# Substitutions in a minibinder against a nuclear transport factor 2 family protein

The target was a nuclear transport factor 2 family protein from Polyangium.

Target sequence: MKEAEARQIIEAYFHAAMKEPDIRVFTAFFAPDGVLEDPVGTPPLRGREAIASFLEAGKSKLGPSEIVVREIITCGSESAVRWSGDLLTKRGERLNIEGIGVFTFDEQNKLRHVREFYDVAKLLAIFS

Starting binder sequence: MRKRKILWDLKEQVPDKIESAELEIEDLPDGKQRATLYYYTKDGKKYPYAELISKDPADLEFVAYFLSHFIVMNPEEFANGKAKFLKFDFDKKN

Structure prediction before any mutation:
Amino acid sequence: MKEAEARQIIEAYFHAAMKEPDIRVFTAFFAPDGVLEDPVGTPPLRGREAIASFLEAGKSKLGPSEIVVREIITCGSESAVRWSGDLLTKRGERLNIEGIGVFTFDEQNKLRHVREFYDVAKLLAIFS
Amino acid sequence: MRKRKILWDLKEQVPDKIESAELEIEDLPDGKQRATLYYYTKDGKKYPYAELISKDPADLEFVAYFLSHFIVMNPEEFANGKAKFLKFDFDKKN
């Protein structure tokens, strides 16, 4: 997979996660048996249904928010991404957070595995 | 009163110390729910970790899911029962 192609998909992925009201638009980025670790160290979310439930719960607590790709390095079917998030909760709490995601694609350019790394304590503080 | 349980298997993440985390959710008066997050060590002990109270079910499961991260990242502390018990009341933050 070329880096420019991976970047386009990953940017659309983050846009769907934050902006798209239909959760199926987001989960369609994953293979049917795709796995999301968000973040690494939490129970892995296996399959589109589990991923959808997780994202819906998170989106229910968010106002206008975005995640921006800052850097990407692509090796074969895998990409390491440094991103920044500007999150606003419906309660009015704001968090600027950075993280790294590792995105593993299958041969149909669907996500087989996404592993997110970020400071969970910072995220937990605005959701609790 | 109706109770629900959600179990997260943690054996792959912490194979030698932690078995699982369990979220037990029960209804309270006035439309609220209480979730109690437990974890089980490999030697069979059960420890309480957090209590979450909210009118919004998303607060309970979503936050408890992130709390499980700290179990995996601090397996010795949790396996020895040294983790502090946490309390969250989402309707009393204002």

All the structures and effects on binding described here came from computational prediction, and none was measured in a laboratory.

## Step 1: Y65G and F90H

Y65, on the binder's helix, lay against target T42, P43, L45 and F54, hydrogen bonding to T42 and the P43 backbone. Binder loop residue F90 touched target S128 and made a backbone hydrogen bond to target R91. Together, Y65G and F90H were predicted to be severely damaging, and the starting design remained the running best.

Glycine only grazed target T42 and P43, while histidine hardly reached the target. Losing the well-embedded tyrosine was probably the larger cost, although the pair could not be separated.

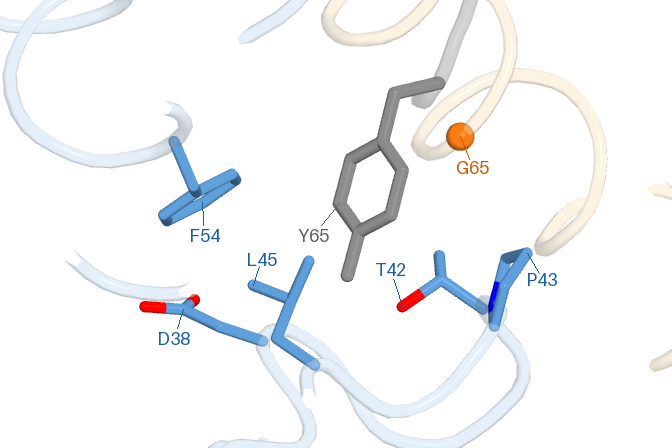
Y65G beside target T42, P43, L45 and F54, with the old side chain in gray, the new residue in orange and target residues in blue. These views use one predicted model apiece and draw its polar contacts as dashes; a bond that most other predictions lack is treated as absent in the text.

## Step 2: D59L and F70M

On the same helix, binder D59 formed a salt bridge with target K61, and binder F70 rested on target V120, A121 and L124. With leucine and methionine in their places, the design was a far poorer predicted binder and was dropped. It could not be placed reliably on the target, so there were no trustworthy contacts to explain the loss.

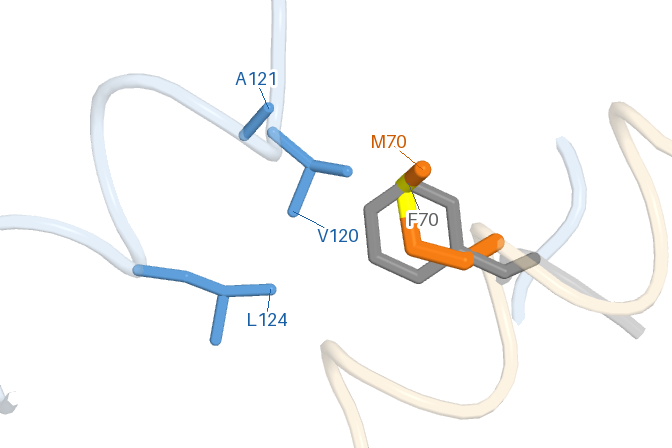
F70M with target V120, A121 and L124.

## Step 3: M73W and K93F

Binder M73, which only brushed target G41, became tryptophan, and binder K93, which had no stable contact, became phenylalanine. The modelled interaction got weaker, and neither was kept.

The tryptophan met target V40 and hydrogen bonded to its backbone, while the phenylalanine found no partner. Binder F90 lost its hold on target R91 and S128, which may have outweighed the gain.

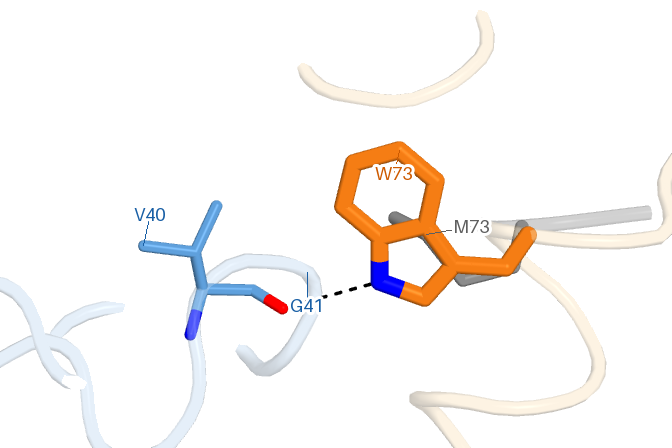
M73W near target V40 and G41.

## Step 4: Q13Y and S68T

Tyrosine replaced binder loop residue Q13, which scarcely reached target P44, and threonine replaced binder S68, which sat against target P43. The pair was predicted to be advantageous and entered the running best.

The tyrosine lay along target V40 and G41, hydrogen bonding to target E37 and the backbone of G41 and T42. The threonine simply kept the existing proline contact. Tyrosine therefore seemed the likelier contributor: glycine leaves a loop's backbone exposed, which suits a flat ring with a polar tip.

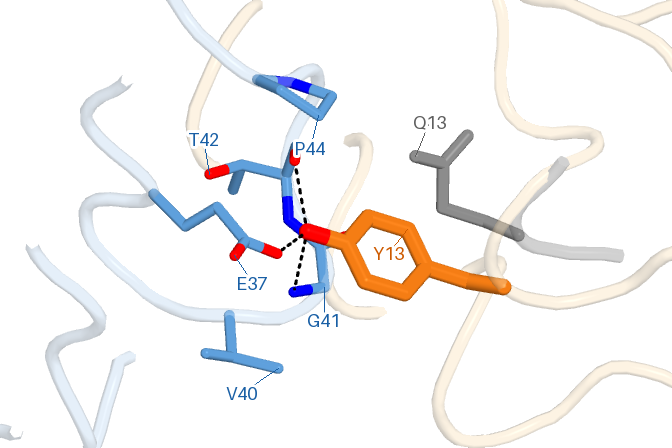
Q13Y with target E37, V40, G41, T42 and P44.

## Step 5: Y65F and F70V

Y65F removed the binder hydroxyl at the position that hydrogen bonded to target T42 and P43, and F70V shortened the side chain covering target V120, A121 and L124. The combination was predicted to be tolerated, with no real gain, and was not adopted.

Binder F65 kept the ring's packing without the hydrogen bonds, and binder V70 barely reached target L124. Apparently both those bonds and the ring at 70 were dispensable here, unless opposing effects cancelled.

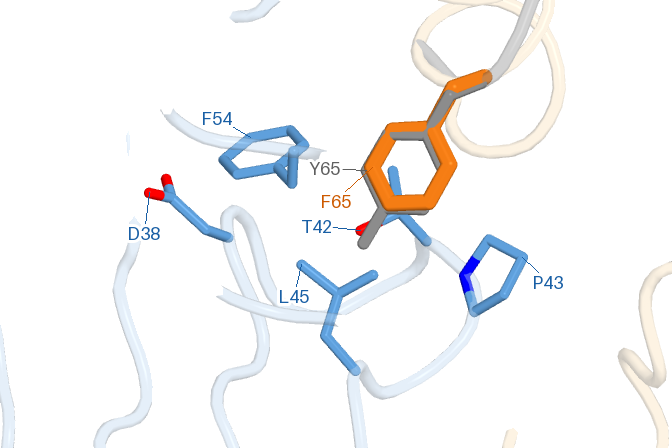
Y65F among target T42, P43, L45 and F54.

## Step 6: D9A

D9, on the binder's first strand, made only glancing contact with target P43. Changing it to alanine gave a poorer predicted binder, so the aspartate stayed.

Alanine had no lasting contact, and binder Y13 lost its packing on target V40 and its hydrogen bond to the G41 backbone. The aspartate may have acted indirectly, helping to position the loop that followed it.

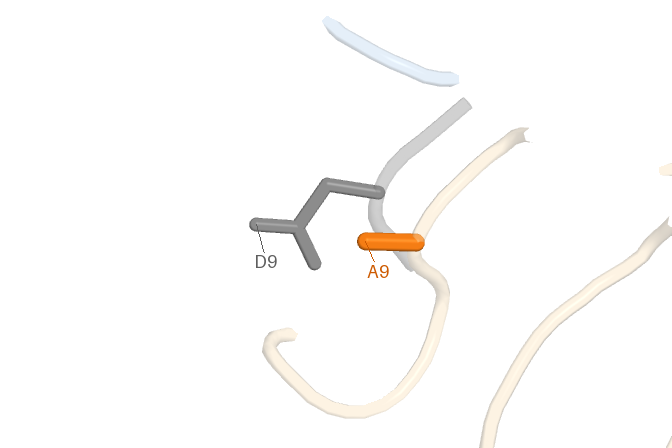
D9A, with no target residue close enough to be drawn.

## Step 7: D9F and V63M

Binder D9, at the fringe of target P43, became phenylalanine, while binder V63, lightly touching target L124 and F127, became methionine. The modelled interaction got much weaker, and both were discarded.

Methionine settled against those two hydrophobic target residues, but phenylalanine made no stable contact. Binder Y13 lost the same contacts as with D9A, again suggesting a disturbed loop, though methionine could have added to the cost.

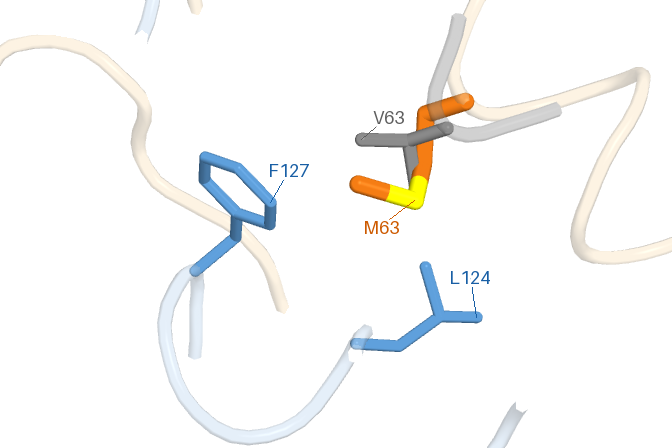
V63M next to target L124 and F127.

## Step 8: L10K

Binder loop residue L10 leaned on target P43. Lysine there was predicted to be damaging and was not retained.

Its positive charge came close to target R46, and the neighbouring contacts rearranged. The salt bridge to that arginine passed from binder E12 to binder D9, and binder Y13 came off target V40. Trading a hydrophobic contact for charge repulsion probably unsettled the loop.

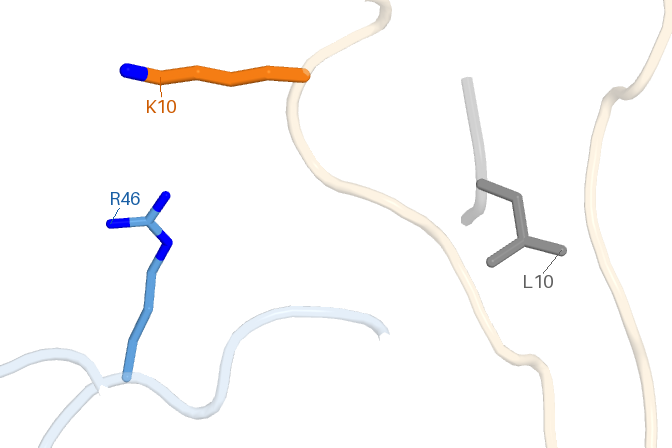
L10K near target R46, with the old binder laid onto the new pose.

## Step 9: A58V and H69Y

On the binder's helix, A58 touched target A57, while H69 contacted target P39 and V120 and hydrogen bonded to the V40 backbone. With A58V and H69Y the modelled interaction got stronger, and this design became the running best.

Valine reached target K61 as well as A57. Tyrosine gave up the hydrogen bond but spread across target P39, V40, G41 and V120, and binder V63 closed onto target L124. Broader nonpolar packing plausibly explained the gain, though neither substitution was tested alone.

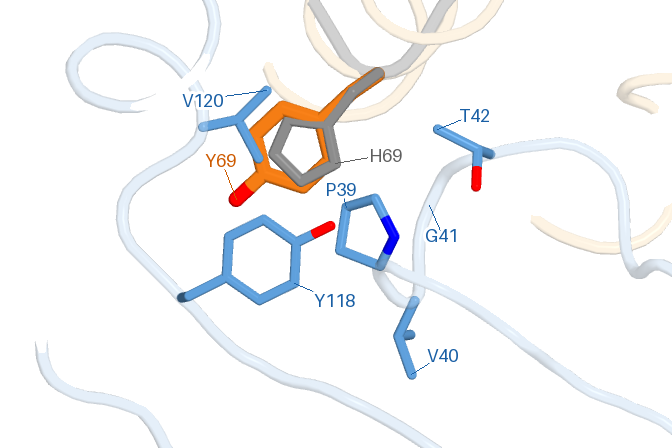
H69Y with target P39, V40, G41 and V120.

## Step 10: Y65V and K93M

Binder Y65 still spanned target T42, P43, L45 and F54. Binder K93 by now hydrogen bonded to the target's S128 backbone, near the like charge of target R91. Substituting valine and methionine, respectively, produced a poorer predicted binder, and the running best stood.

Valine retained only target T42, and methionine touched target S128 without the hydrogen bond. A short, branched side chain probably could not fill the space the ring had occupied.

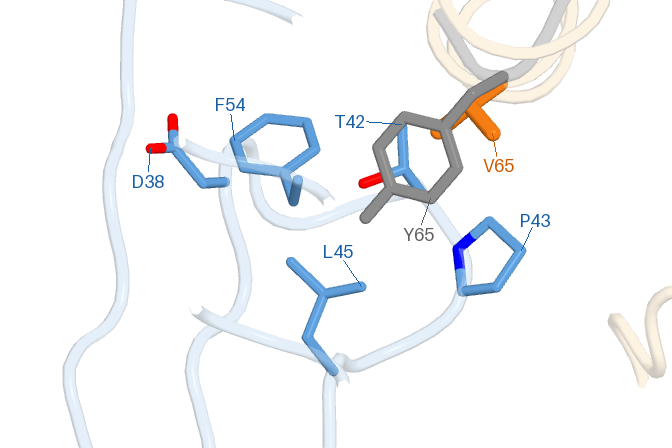
Y65V beside target T42, P43, L45 and F54.

## Step 11: D56T and F62H

Threonine replaced binder D56, which by then formed a salt bridge with target K61, and histidine replaced binder F62, which nestled among target F54, A57, G58 and F127. The pair was predicted to be highly damaging and was rejected.

Threonine made no steady contact. Histidine kept much of the ring's packing and hydrogen bonded to target K61, but binder V63 left target L124 and F127. Both the missing charge and a polar ring in a hydrophobic patch may have hurt.

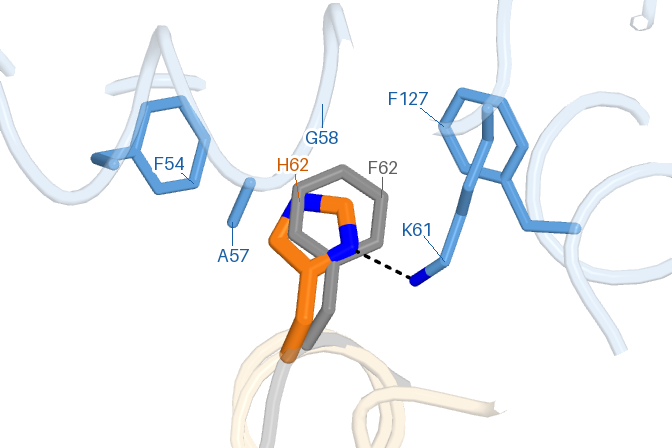
F62H among target F54, A57, G58, K61 and F127.

## Step 12: D59N

This substitution kept the approximate shape of binder D59 but removed the charge that paired with target K61. The modelled interaction weakened, so aspartate was retained.

Asparagine still hydrogen bonded to the lysine, but the salt bridge was gone, as was the one from binder D56. The negative charge itself thus seemed to matter.

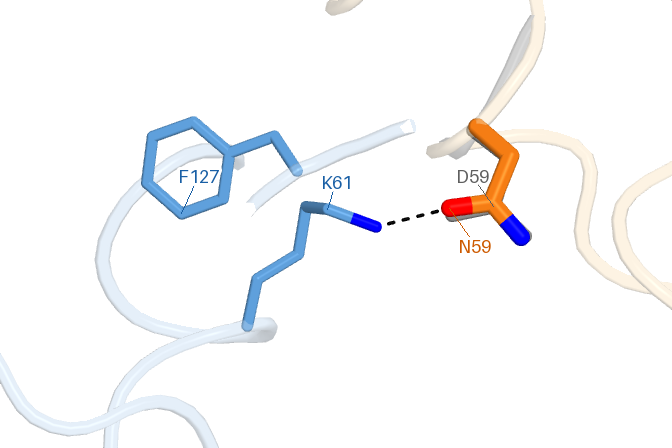
D59N with target K61 and F127.

## Step 13: Y65H

Histidine replaced binder Y65, which hydrogen bonded to target T42 and the P43 backbone and also touched target L45 and F54. The result was a better predicted binder and became the running best.

Histidine gave up target L45 but still lay against T42, P43 and F54, now hydrogen bonding to target T42 and the D38 backbone. Binder F66 also gained target Y118. The smaller ring probably preserved enough packing while placing its nitrogens well for this target loop.

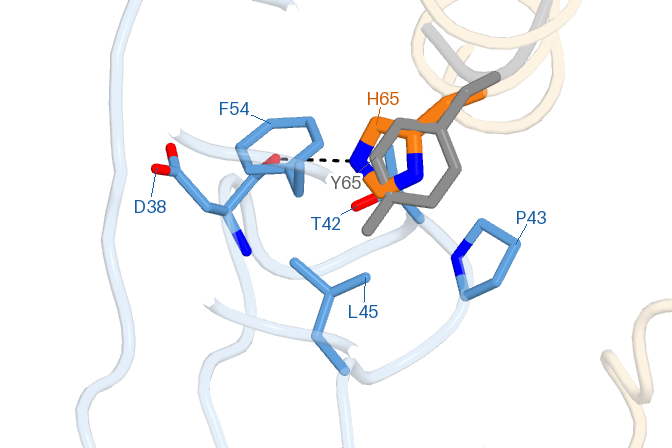
Y65H with target D38, T42, P43, L45 and F54.

## Step 14: D59F and F88Y

Binder D59, the charged partner of target K61, became phenylalanine, and binder strand residue F88, resting on target S128, became tyrosine. These were predicted to be damaging together and were not carried forward.

The new phenylalanine contacted target K61 and F127, and the tyrosine added a hydrogen bond to the target's S128 backbone, while binder V58 and F90 lost contacts. As D59N had suggested, the salt bridge seemed hard to replace.

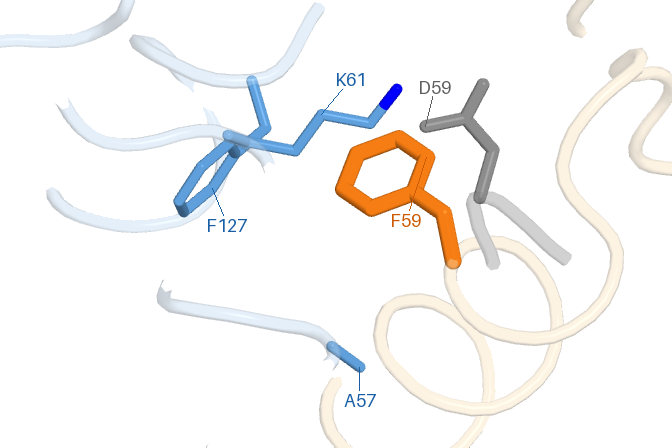
D59F near target A57, K61 and F127.

## Step 15: F70M

Binder F70, lying across target V120, A121 and L124, was changed to methionine, this time alone. The design was a poorer predicted binder, and phenylalanine stayed.

Methionine held only target L124, and binder D56 and V58 disengaged from target K61. Reduced coverage was at most a partial explanation, because valine had touched even less and been tolerated alongside Y65F in an earlier design. The wider shift may also have mattered.

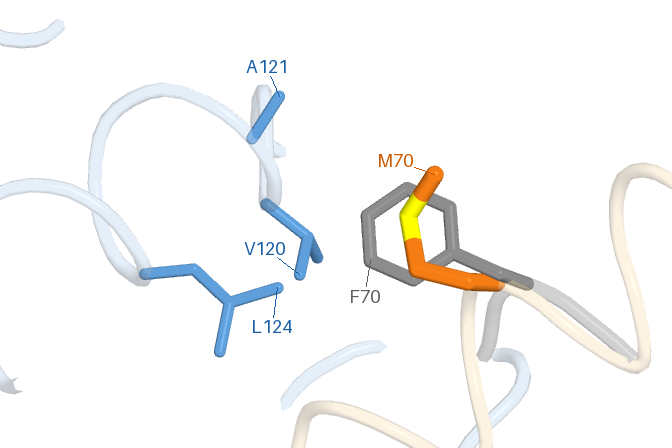
F70M beside target V120, A121 and L124.

## Step 16: D56N and F66V

Binder D56 paired with target K61, while binder F66 sat among target P39, F54, Y118, V120, L123 and L124. With D56N and F66V, the modelled interaction became far weaker, leaving the running best unchanged.

Asparagine lost the lysine, valine only skimmed the target, and binder H65 lost its hydrogen bonds to target D38 and T42. Emptying the hydrophobic pocket probably unseated that neighbour, although the lost charge could have shared the blame.

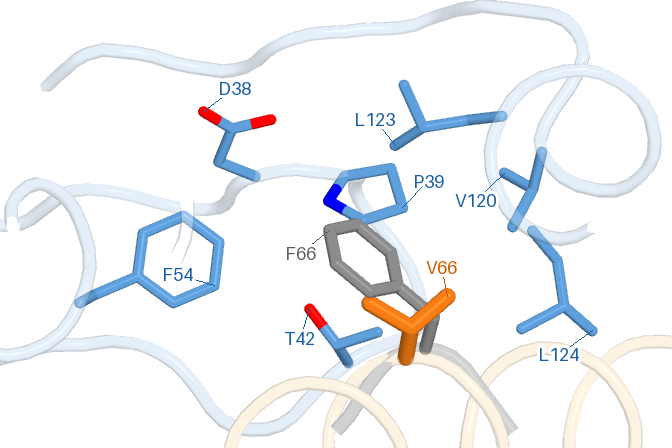
F66V among target P39, F54, V120, L123 and L124.

## Step 17: Y13V

Binder Y13 lay along target V40, G41 and T42, hydrogen bonding to that loop's backbone and to target E37. Valine in its place was predicted to be damaging and was not kept.

Only the packing against target G41 survived. This supported the idea that tyrosine's reach and hydrogen bonding contributed in their own right.

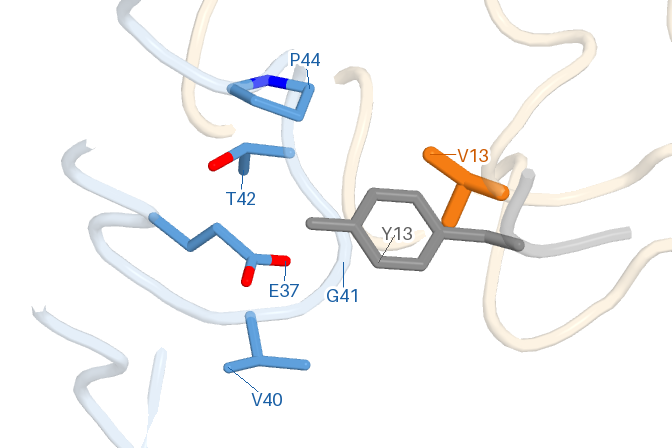
Y13V with target E37, V40, G41 and T42.

## Step 18: V63I

Binder V63, in marginal contact with target L124 and F127, was lengthened to isoleucine. The modelled interaction was essentially unchanged, and the running best kept valine.

Isoleucine met both target residues more fully, while binder V58 slipped from target K61. These small changes may have offset each other.

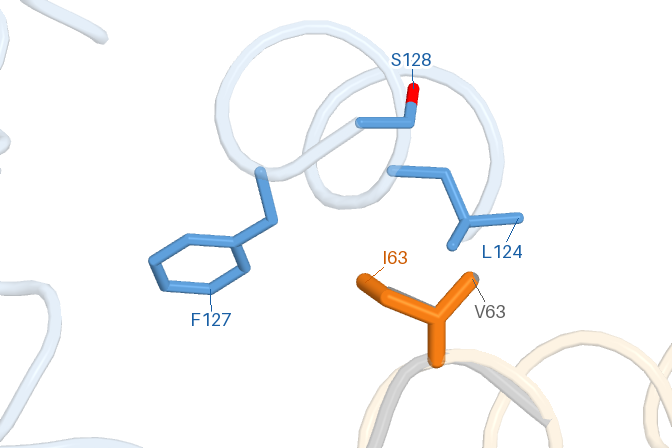
V63I near target L124, F127 and S128.

## Step 19: H65Q and F85L

Glutamine replaced binder H65, which hydrogen bonded to target D38 and T42, and leucine replaced binder F85, which had no steady target contact. This gave a poorer predicted binder and was set aside.

Glutamine made only faint contacts and neither hydrogen bond, and leucine stayed off the target. A flexible amide apparently could not stand in for the rigid ring, though an indirect effect of F85L remained possible.

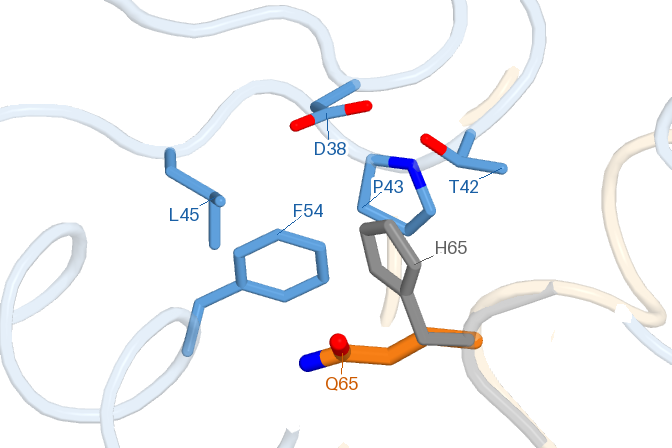
H65Q with target D38, T42, P43 and F54.

## The final design: Q13Y, A58V, Y65H, S68T and H69Y

The best design overall came from step 13. It was a far better predicted binder than the starting design, with a confidently modelled interface.

Final sequence: MRKRKILWDLKEYVPDKIESAELEIEDLPDGKQRATLYYYTKDGKKYPYAELISKDPVDLEFVAHFLTYFIVMNPEEFANGKAKFLKFDFDKKN

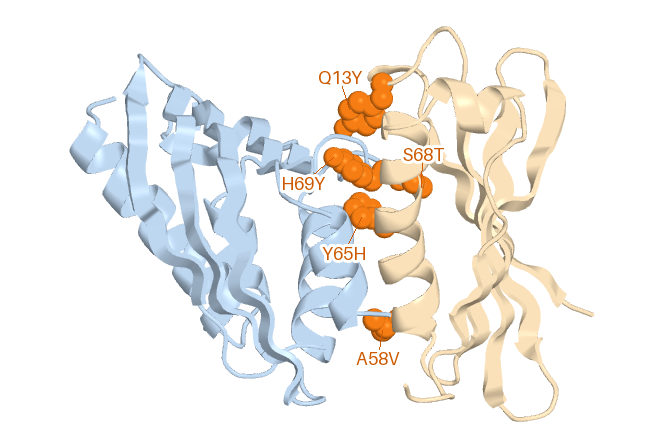
The whole final complex, with the target in pale blue, the binder in pale orange and the side chains that differ from the start as orange spheres.

## What this target wanted from a binder

The predictions favored a binder helix presenting large hydrophobic side chains to the target surface around F54, V120, L124 and F127. Binder F62 and F66 appeared central, although each was replaced only alongside D56. At binder position 70 phenylalanine beat methionine, while position 63 accepted valine or isoleucine.

Along the target's E37 to P43 stretch, they favored rings bearing polar groups: tyrosine at binder positions 13 and 69, and histidine at 65. They also favored acidic binder residues facing the target's positive charges, most clearly D59 opposite K61, and probably D56 at the same lysine and E12 at R46.

The changes to avoid, by these predictions, were removing the ring at binder position 65, neutralizing the acids near target K61, placing lysine near target R46, and replacing binder D9, which mattered despite scarcely touching the target. Added contacts often failed to help when established ones were lost elsewhere.